# Side-chain changes in a minibinder against an Algoriphagus response regulator

The target was a response regulator from Algoriphagus.

Target sequence: MGVNIFLLILTNMEFKLSEILIIDDDDAIKFVESKILRKMRFLKPIRFFKNGKEGLDFLRSRPLDPPSSFPRLILLDLHMPVLDGWGFLAEFDKLSDEIKSSYDVIIRTSSIDPEDRNRAINSPRIKDFMVKPLEYDLLLEIFVKHGFV

Starting binder sequence: MTLKEFASETLENLLEFIENTNMEDDEEIQEVVDGNEIDIIVDFLNTKDLYELSLIRKSFKNGGDRKQIAKDLKDYTEKLLEKVEKM

Predicted complex (target, then binder):
């Protein structure tokens, strides 16, 4: 039912992320995930993109981060209109090394296709792969695993 | 004041706002569905609670009937208040 006091203390630790980008065509998922991140006390910017093209356009347009910046995290869905998650990753890979090194990419998707999971696991671009829905405990576990807290 | 008492008061104030305003005004509906009040009490909400709000928000964004949205927001807020008071 509730989170014990020790876990609450842990979730108040500072995050080692400068921003989170949620690229997903499902507005309900983006809303829920943003509120879960708020519950975790992630107070830095969260940006939303409805497809891979809008996400990619943002990445191309922004100034480069200073060298000492914490990375930005992309939460990427696979099945989207216009440019899907695999299409996004193919275009992302063509960006400059300075841009690419500023981002960590995690896929979370409703896809049960084993080829999607296998492709994600074998990609050095992808830090992790999850099946939706994301819950508070799972998000926190992922953040600890990858050093984002 | 305890976190539970603050959450209950926040939800009571939100319910009063919903009941006393003209929810045909999109700015008022937007304030509720995106609401700072939900962020204030988010510690008391699980994923199911958040998803239920997201469906009302989706109806609003898709041009849904404003009177039905107001009713759904009222019912939702009453349910959350009851939940918090039982914690």
């Amino acid at each position: 039912m509730g989170v014990n006091i020790f876990l609450l203390i842990l979730t108040n630790m500072e995050f080692k992320l400068s921003e989170i980008l949620i690229i997903d065509d499902d507005d309900a998922i983006k809303f829920v995930e943003s509120k879960i991140l708020r519950k975790m006390r992630f107070l830095k910017p969260i940006r939303f993109f409805k497809n891979g093209k809008e996400g990619l356009d943002f990445l191309r347009s922004r100034p480069l981060d200073p060298p000492s910046s914490f990375p930005r995290l992309i939460l990427l869905d696979l099945h989207m209109p216009v440019l899907d998650g695999w299409g996004f990753l193919a275009e992302f890979d063509k960006l400059s090394d300075e841009i690419k090194s500023s981002y960590d990419v995690i896929i979370r998707t409703s896809s049960i296709d084993p080829e999607d999971r296998n492709r994600a696991i074998n990609s050095p671009r992808i830090k992790d792969f999850m099946v939706k829905p994301l819950e508070y405990d799972l998000l926190l576990e992922i953040f600890v695993k990858h050093g984002f807290v | 004041m305890t976190l539970k008492e603050f959450a209950s008061e926040t939800l009571e104030n939100l319910l009063e706002f919903i009941e006393n305003t003209n929810m045909e005004d999109d700015e008022e509906i937007q304030e509720v569905v995106d609401g700072n009040e939900i962020d204030i009490i988010v510690d008391f909400l699980n994923t199911k609670d958040l998803y239920e709000l997201s469906l009302i928000r989706k109806s609003f964004k898709n041009g849904g009937d404003r009177k039905q949205i107001a009713k759904d927001l009222k019912d939702y807020t009453e349910k959350l208040l009851e939940k918090v008071e039982k914690m």

All structures and binding effects described here were computed, not measured.

## L to F at position 53

The first variant changed L to F at position 53, in binder helix 4, where leucine lay against target F31. Placed in the starting design, this change shifted predicted binding favorably. F53 kept the same partner, and its larger aromatic surface probably covered the target's ring better. This variant became the parent sequence.

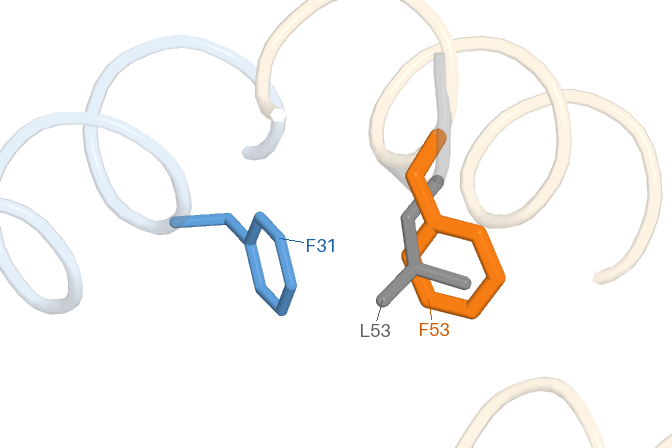
L to F at position 53 beside target F31, with the old side chain gray, the new one orange and the target blue. Only one of the repeated predictions is pictured each time, with dashes for its possible hydrogen bonds; the text counts only contacts that most of the models share.

## L to M at position 50

Binder L50, in helix 4, rested against target V32 and K35. Consider L to M at position 50, which greatly worsened predicted binding. No reliable bound arrangement emerged, so the new contacts were unknown. Branched leucine may have filled this spot better than the longer, more flexible methionine, and L50 was kept.

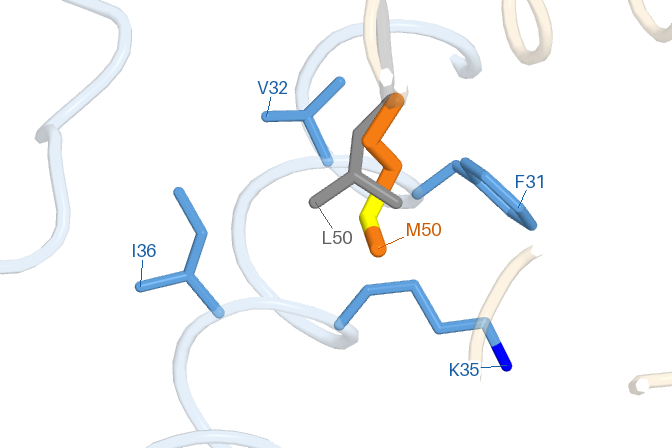
L to M at position 50, overlaid on the parent pose near target F31, V32, K35 and I36.

## Y to R at position 51 and R to K at position 57

This variant combined Y to R at position 51 with R to K at position 57. In helix 4, Y51 had touched target V32, and R57 target F31. Placed in the parent sequence, the pair seemed highly unfavorable to predicted binding and was dropped. The complex could not be modelled with confidence. A charge beside nonpolar V32 may have been costly, but this variant could not separate the two changes.

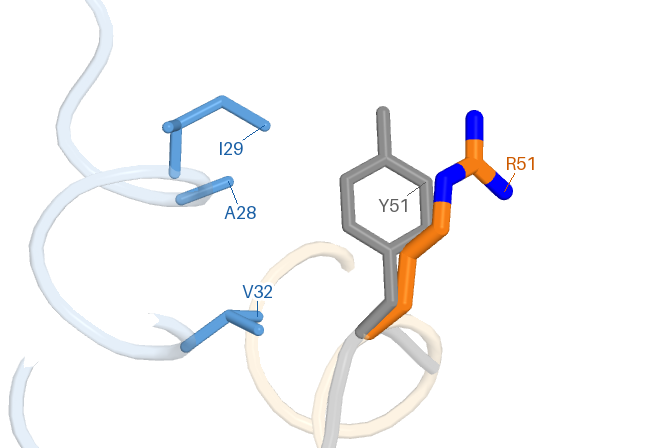
Y to R at position 51, overlaid on the parent pose near target A28, I29 and V32.

## D to Y at position 43

Binder D43, in helix 3, formed a salt bridge with target R41. When D to Y at position 43 was tried, modelled binding dropped sharply. The binder's placement became uncertain. A bulky, neutral tyrosine could not have preserved the charge pair, which plausibly accounted for the loss, and D43 stayed.

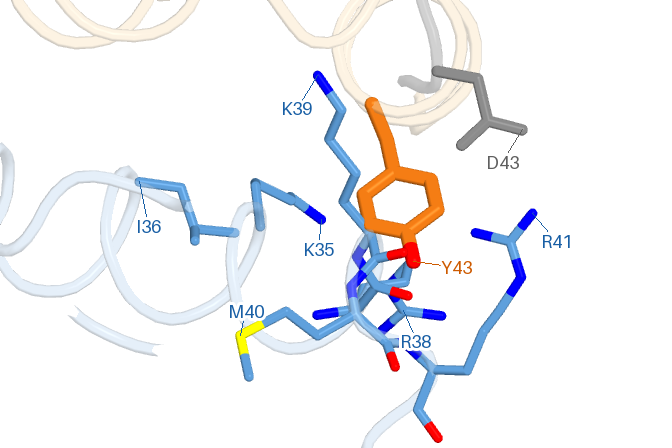
D to Y at position 43, overlaid on the parent pose near target residues including R38, K39 and R41.

## L to I at position 11

The change of L to I at position 11 altered a helix 1 residue with no lasting target contact. Judged against the parent sequence, the variant's predicted hold was far looser, and it was set aside. It yielded no dependable complex, and the contacts did not explain the result. Isoleucine branches close to the backbone and might have disturbed the binder's own fold.

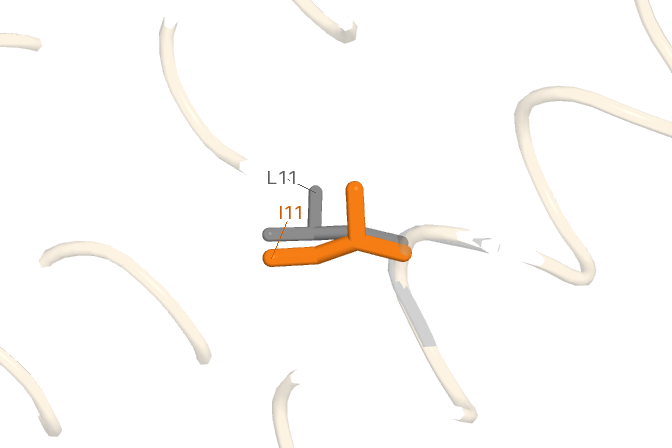
L to I at position 11, overlaid on the parent pose, with no target residue near enough to draw.

## D to Q at position 39 and D to E at position 43

Two helix 3 changes came together: D to Q at position 39 and D to E at position 43. D39 had formed salt bridges with target K35 and R38, and D43 with target R41. The variant was expected to bind much more weakly than the parent sequence and was not kept. No trustworthy pose was found. Glutamine removed a charge and glutamate extended one farther out, so either could have upset the pairing with these basic residues.

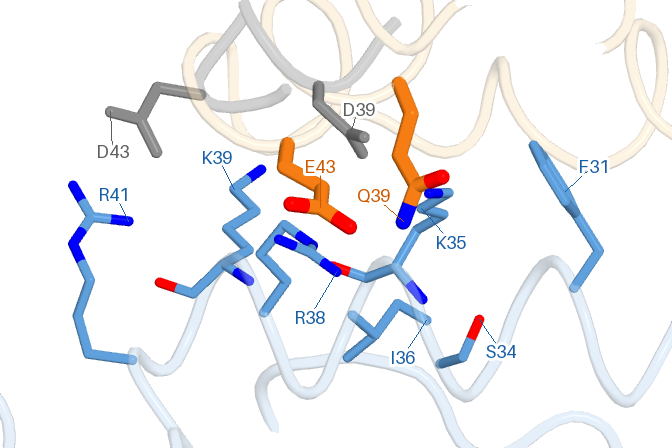
D to Q at position 39 and D to E at position 43, overlaid on the parent pose near target K35, R38 and R41.

## Y to L at position 51

The change of Y to L at position 51 replaced the helix 4 ring that leaned on target V32. In the parent sequence, it shifted predicted binding very unfavorably, so Y51 remained. The new contacts could not be established. Since leucine is hydrophobic too, the position seemed to need something more particular to tyrosine, perhaps its reach or flat shape.

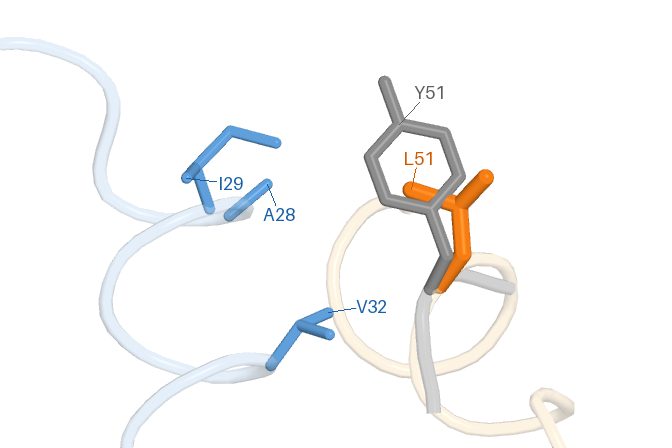
Y to L at position 51, overlaid on the parent pose near target A28, I29 and V32.

## S to I at position 8 and S to G at position 54

Binder S8, in helix 1, had no stable target contact, while S54, in helix 4, sat against target A28 and F31. Consider S to I at position 8 with S to G at position 54, which together improved predicted binding. I8 also lacked a stable target contact, G54 only grazed A28 and F31, and binder D39 gained packing against target K35. Glycine may have let the helices settle together, or isoleucine may have steadied the binder's fold. Neither was tested alone, and both entered the parent sequence.

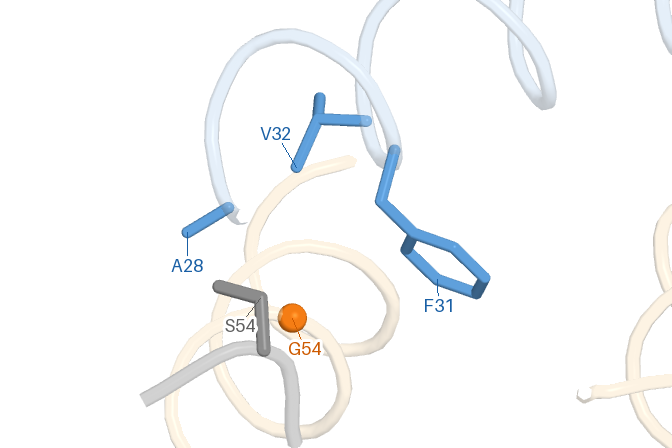
S to G at position 54, with target A28, F31 and V32.

## R to K at position 57

Next, R to K at position 57 was made alone, where arginine lay against target F31. It seemed inconsequential for predicted binding, and the parent sequence kept R57. Lysine also touched F31, suggesting that either residue's hydrocarbon stem could serve. This pointed to R51 as the likelier problem in the earlier pair, although the parent sequence had since changed.

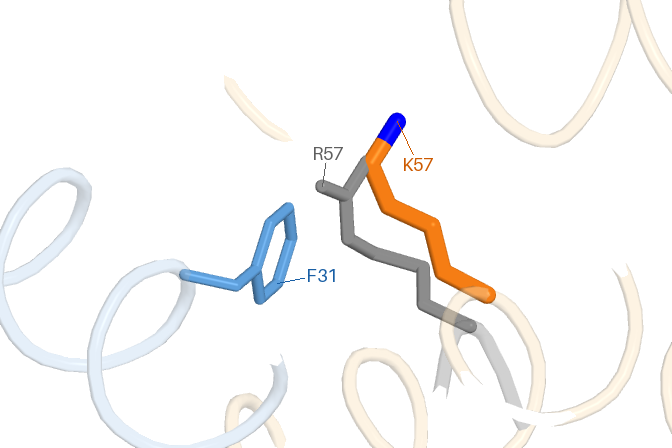
R to K at position 57, with target F31.

## R to L at position 57

The same contact with target F31 was varied by trying R to L at position 57, and modelled binding rose. Leucine still met F31, and neighboring binder K58 gained a contact with target D26. A compact nonpolar side chain probably suited the aromatic ring better than either long, charged one. L57 joined the parent sequence.

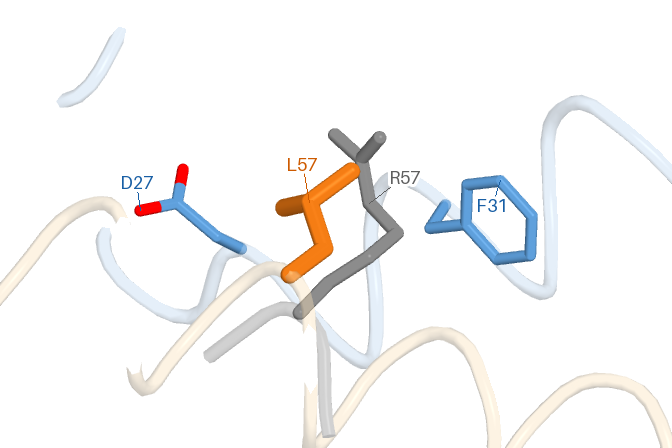
R to L at position 57, with target D27 and F31.

## F to V at position 53

The change of F to V at position 53 shrank another helix 4 partner of target F31. Judged against the parent sequence, this variant's predicted hold was looser, and F53 stayed. Valine still reached F31, but binder I38 lost its contact with that ring, as did binder K58 with target D26. Phenylalanine had now outperformed both leucine and valine, suggesting that its bulk supported the surrounding interface.

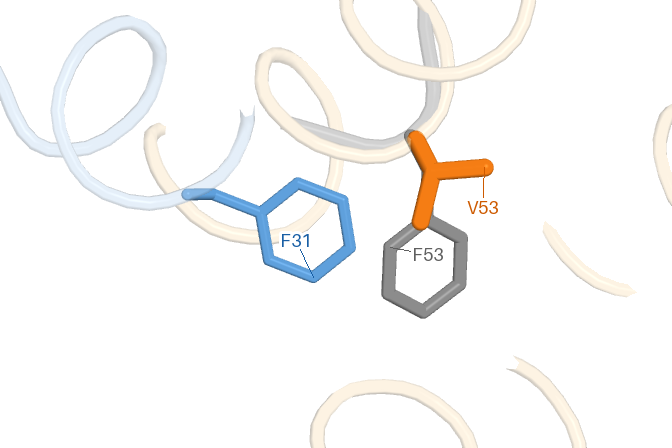
F to V at position 53, with target F31.

## T to S at position 47 and G to A at position 54

This variant paired T to S at position 47 with G to A at position 54, both in helix 4. T47 had rested on target E135, while G54 had only brushed target A28 and F31. Much weaker binding than the parent sequence was predicted, and neither change was retained.

S47 hydrogen-bonded to E135, A54 pressed against A28 and F31, and binder L50 reached target I36. However, binder I38 lost target F31, and binder K58 lost target D26 and A28. The added methyl at position 54 may have wedged the helices apart, though the methyl removed at position 47 could also have mattered.

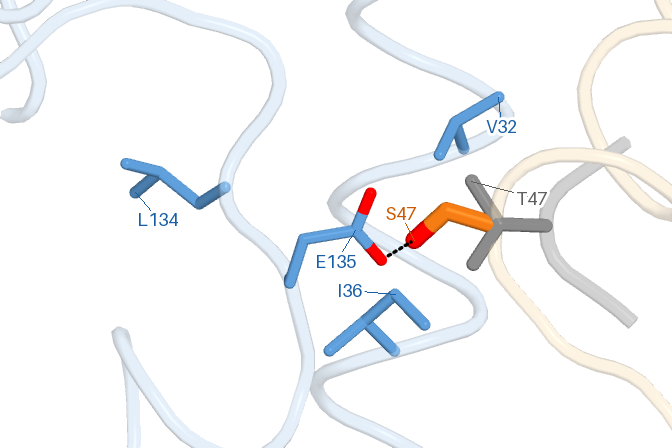
T to S at position 47, with target V32, I36, L134 and E135.

## L to R at position 55

Binder L55, in helix 4, made only glancing contact with target A28. Placed in the parent sequence, L to R at position 55 shifted predicted binding unfavorably, so L55 was kept. Arginine likewise only skimmed A28, while binder Y51 traded its contact with target A28 for one with target P133. The cost may therefore have been indirect, arising from a displaced tyrosine.

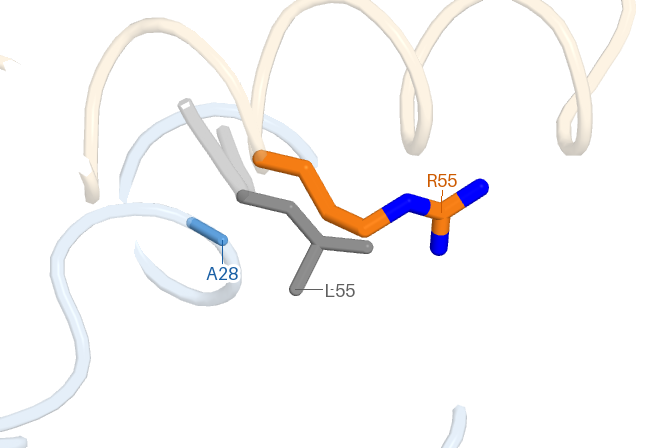
L to R at position 55, with target A28.

## E to H at position 28 and V to I at position 42

Binder E28, in helix 2, had no persistent target contact, whereas V42, in helix 3, nestled against target K35 and K39. Consider E to H at position 28 with V to I at position 42, which left predicted binding about the same. H28 found no steady partner, I42 touched both lysines, and binder L50 lost target V32. Position 42 appeared to tolerate a slightly larger nonpolar residue, unless the changes offset each other. Neither was carried forward.

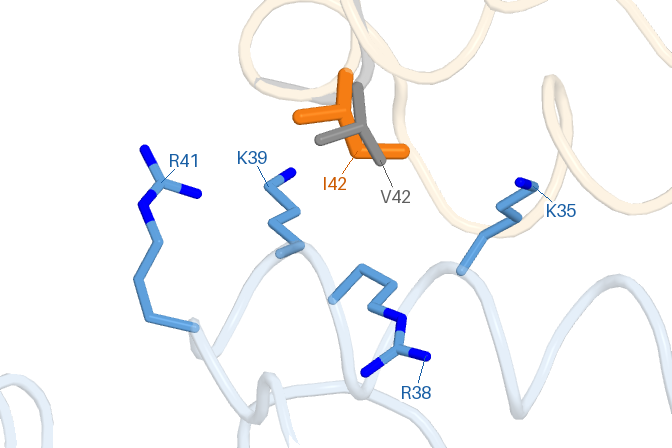
V to I at position 42, with target K35, R38, K39 and R41.

## V to D at position 42

The change of V to D at position 42 put an acid where valine had met target K35 and K39. It seemed strongly unfavorable to predicted binding, and the parent sequence kept V42. Aspartate formed a salt bridge with K39 but no longer touched K35. Binder D43 also lost its bridge to target R41, and binder I38 and L50 lost target F31 and V32, respectively. Valine probably fitted against the lysines' hydrocarbon stems, a role that a new charge pair could not replace.

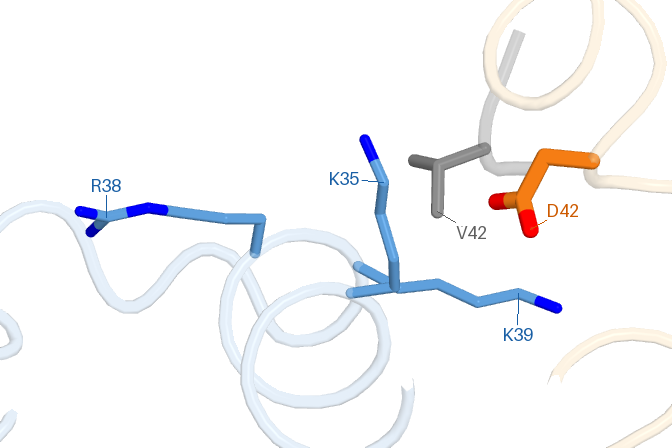
V to D at position 42, with target K35, R38 and K39.

## D to N at position 39 and L to T at position 57

Here D to N at position 39 accompanied L to T at position 57. Binder D39 had formed a salt bridge with target K35 and leaned on target R38, while L57 had covered target F31. When the pair was tried, modelled binding fell steeply, and it was discarded.

N39 touched K35 and made a hydrogen bond in place of the salt bridge. T57 had no consistent target contact, and binder K58 lost its packing against target D26. The missing charge, the reduced nonpolar surface or both could have been responsible.

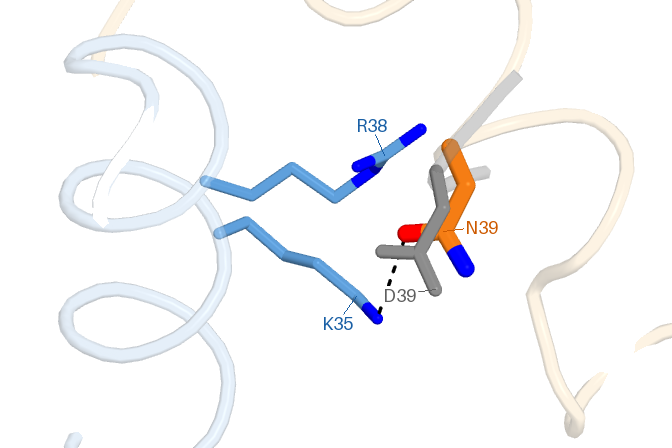
D to N at position 39, with target K35 and R38.

## The resulting design and the target's preferences

The best design carried S to I at position 8, L to F at position 53, S to G at position 54 and R to L at position 57. It was predicted to bind far better than the start, and its interface was modelled with confidence.

Final binder sequence: MTLKEFAIETLENLLEFIENTNMEDDEEIQEVVDGNEIDIIVDFLNTKDLYEFGLILKSFKNGGDRKQIAKDLKDYTEKLLEKVEKM

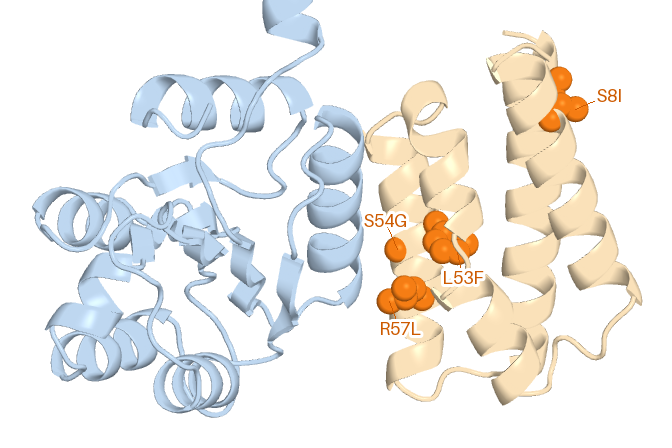
The whole final complex, with the target pale blue, the binder pale orange and side chains that differ from the start as orange spheres.

The predictions favored a nonpolar cluster around target F31, built from binder I38, an aromatic ring at position 53 and leucine at position 57. Beside it, binder L50 and Y51 covered target V32, and even hydrophobic replacements there fared badly. Glycine at position 54 and isoleucine at position 8 were favored as a pair, with their separate contributions unresolved.

Along the target's basic stretch, the predictions favored aspartates at binder positions 39 and 43, paired with target K35 and R41, although position 39 was never changed alone. Between them, position 42 suited a branched nonpolar residue against target K35 and K39. The modelled interface also included a backbone hydrogen bond from binder L45 to target K39, binder T47 against target E135, and binder K58 and K61 against target D26 and D27, respectively.

The predictions argued against a small residue at position 53, an acid at position 42, tyrosine at position 43 and arginine at position 55. They also favored keeping leucine at position 11, despite its lack of a steady target contact, and avoiding new polar contacts that came at the expense of packing around target F31 and V32.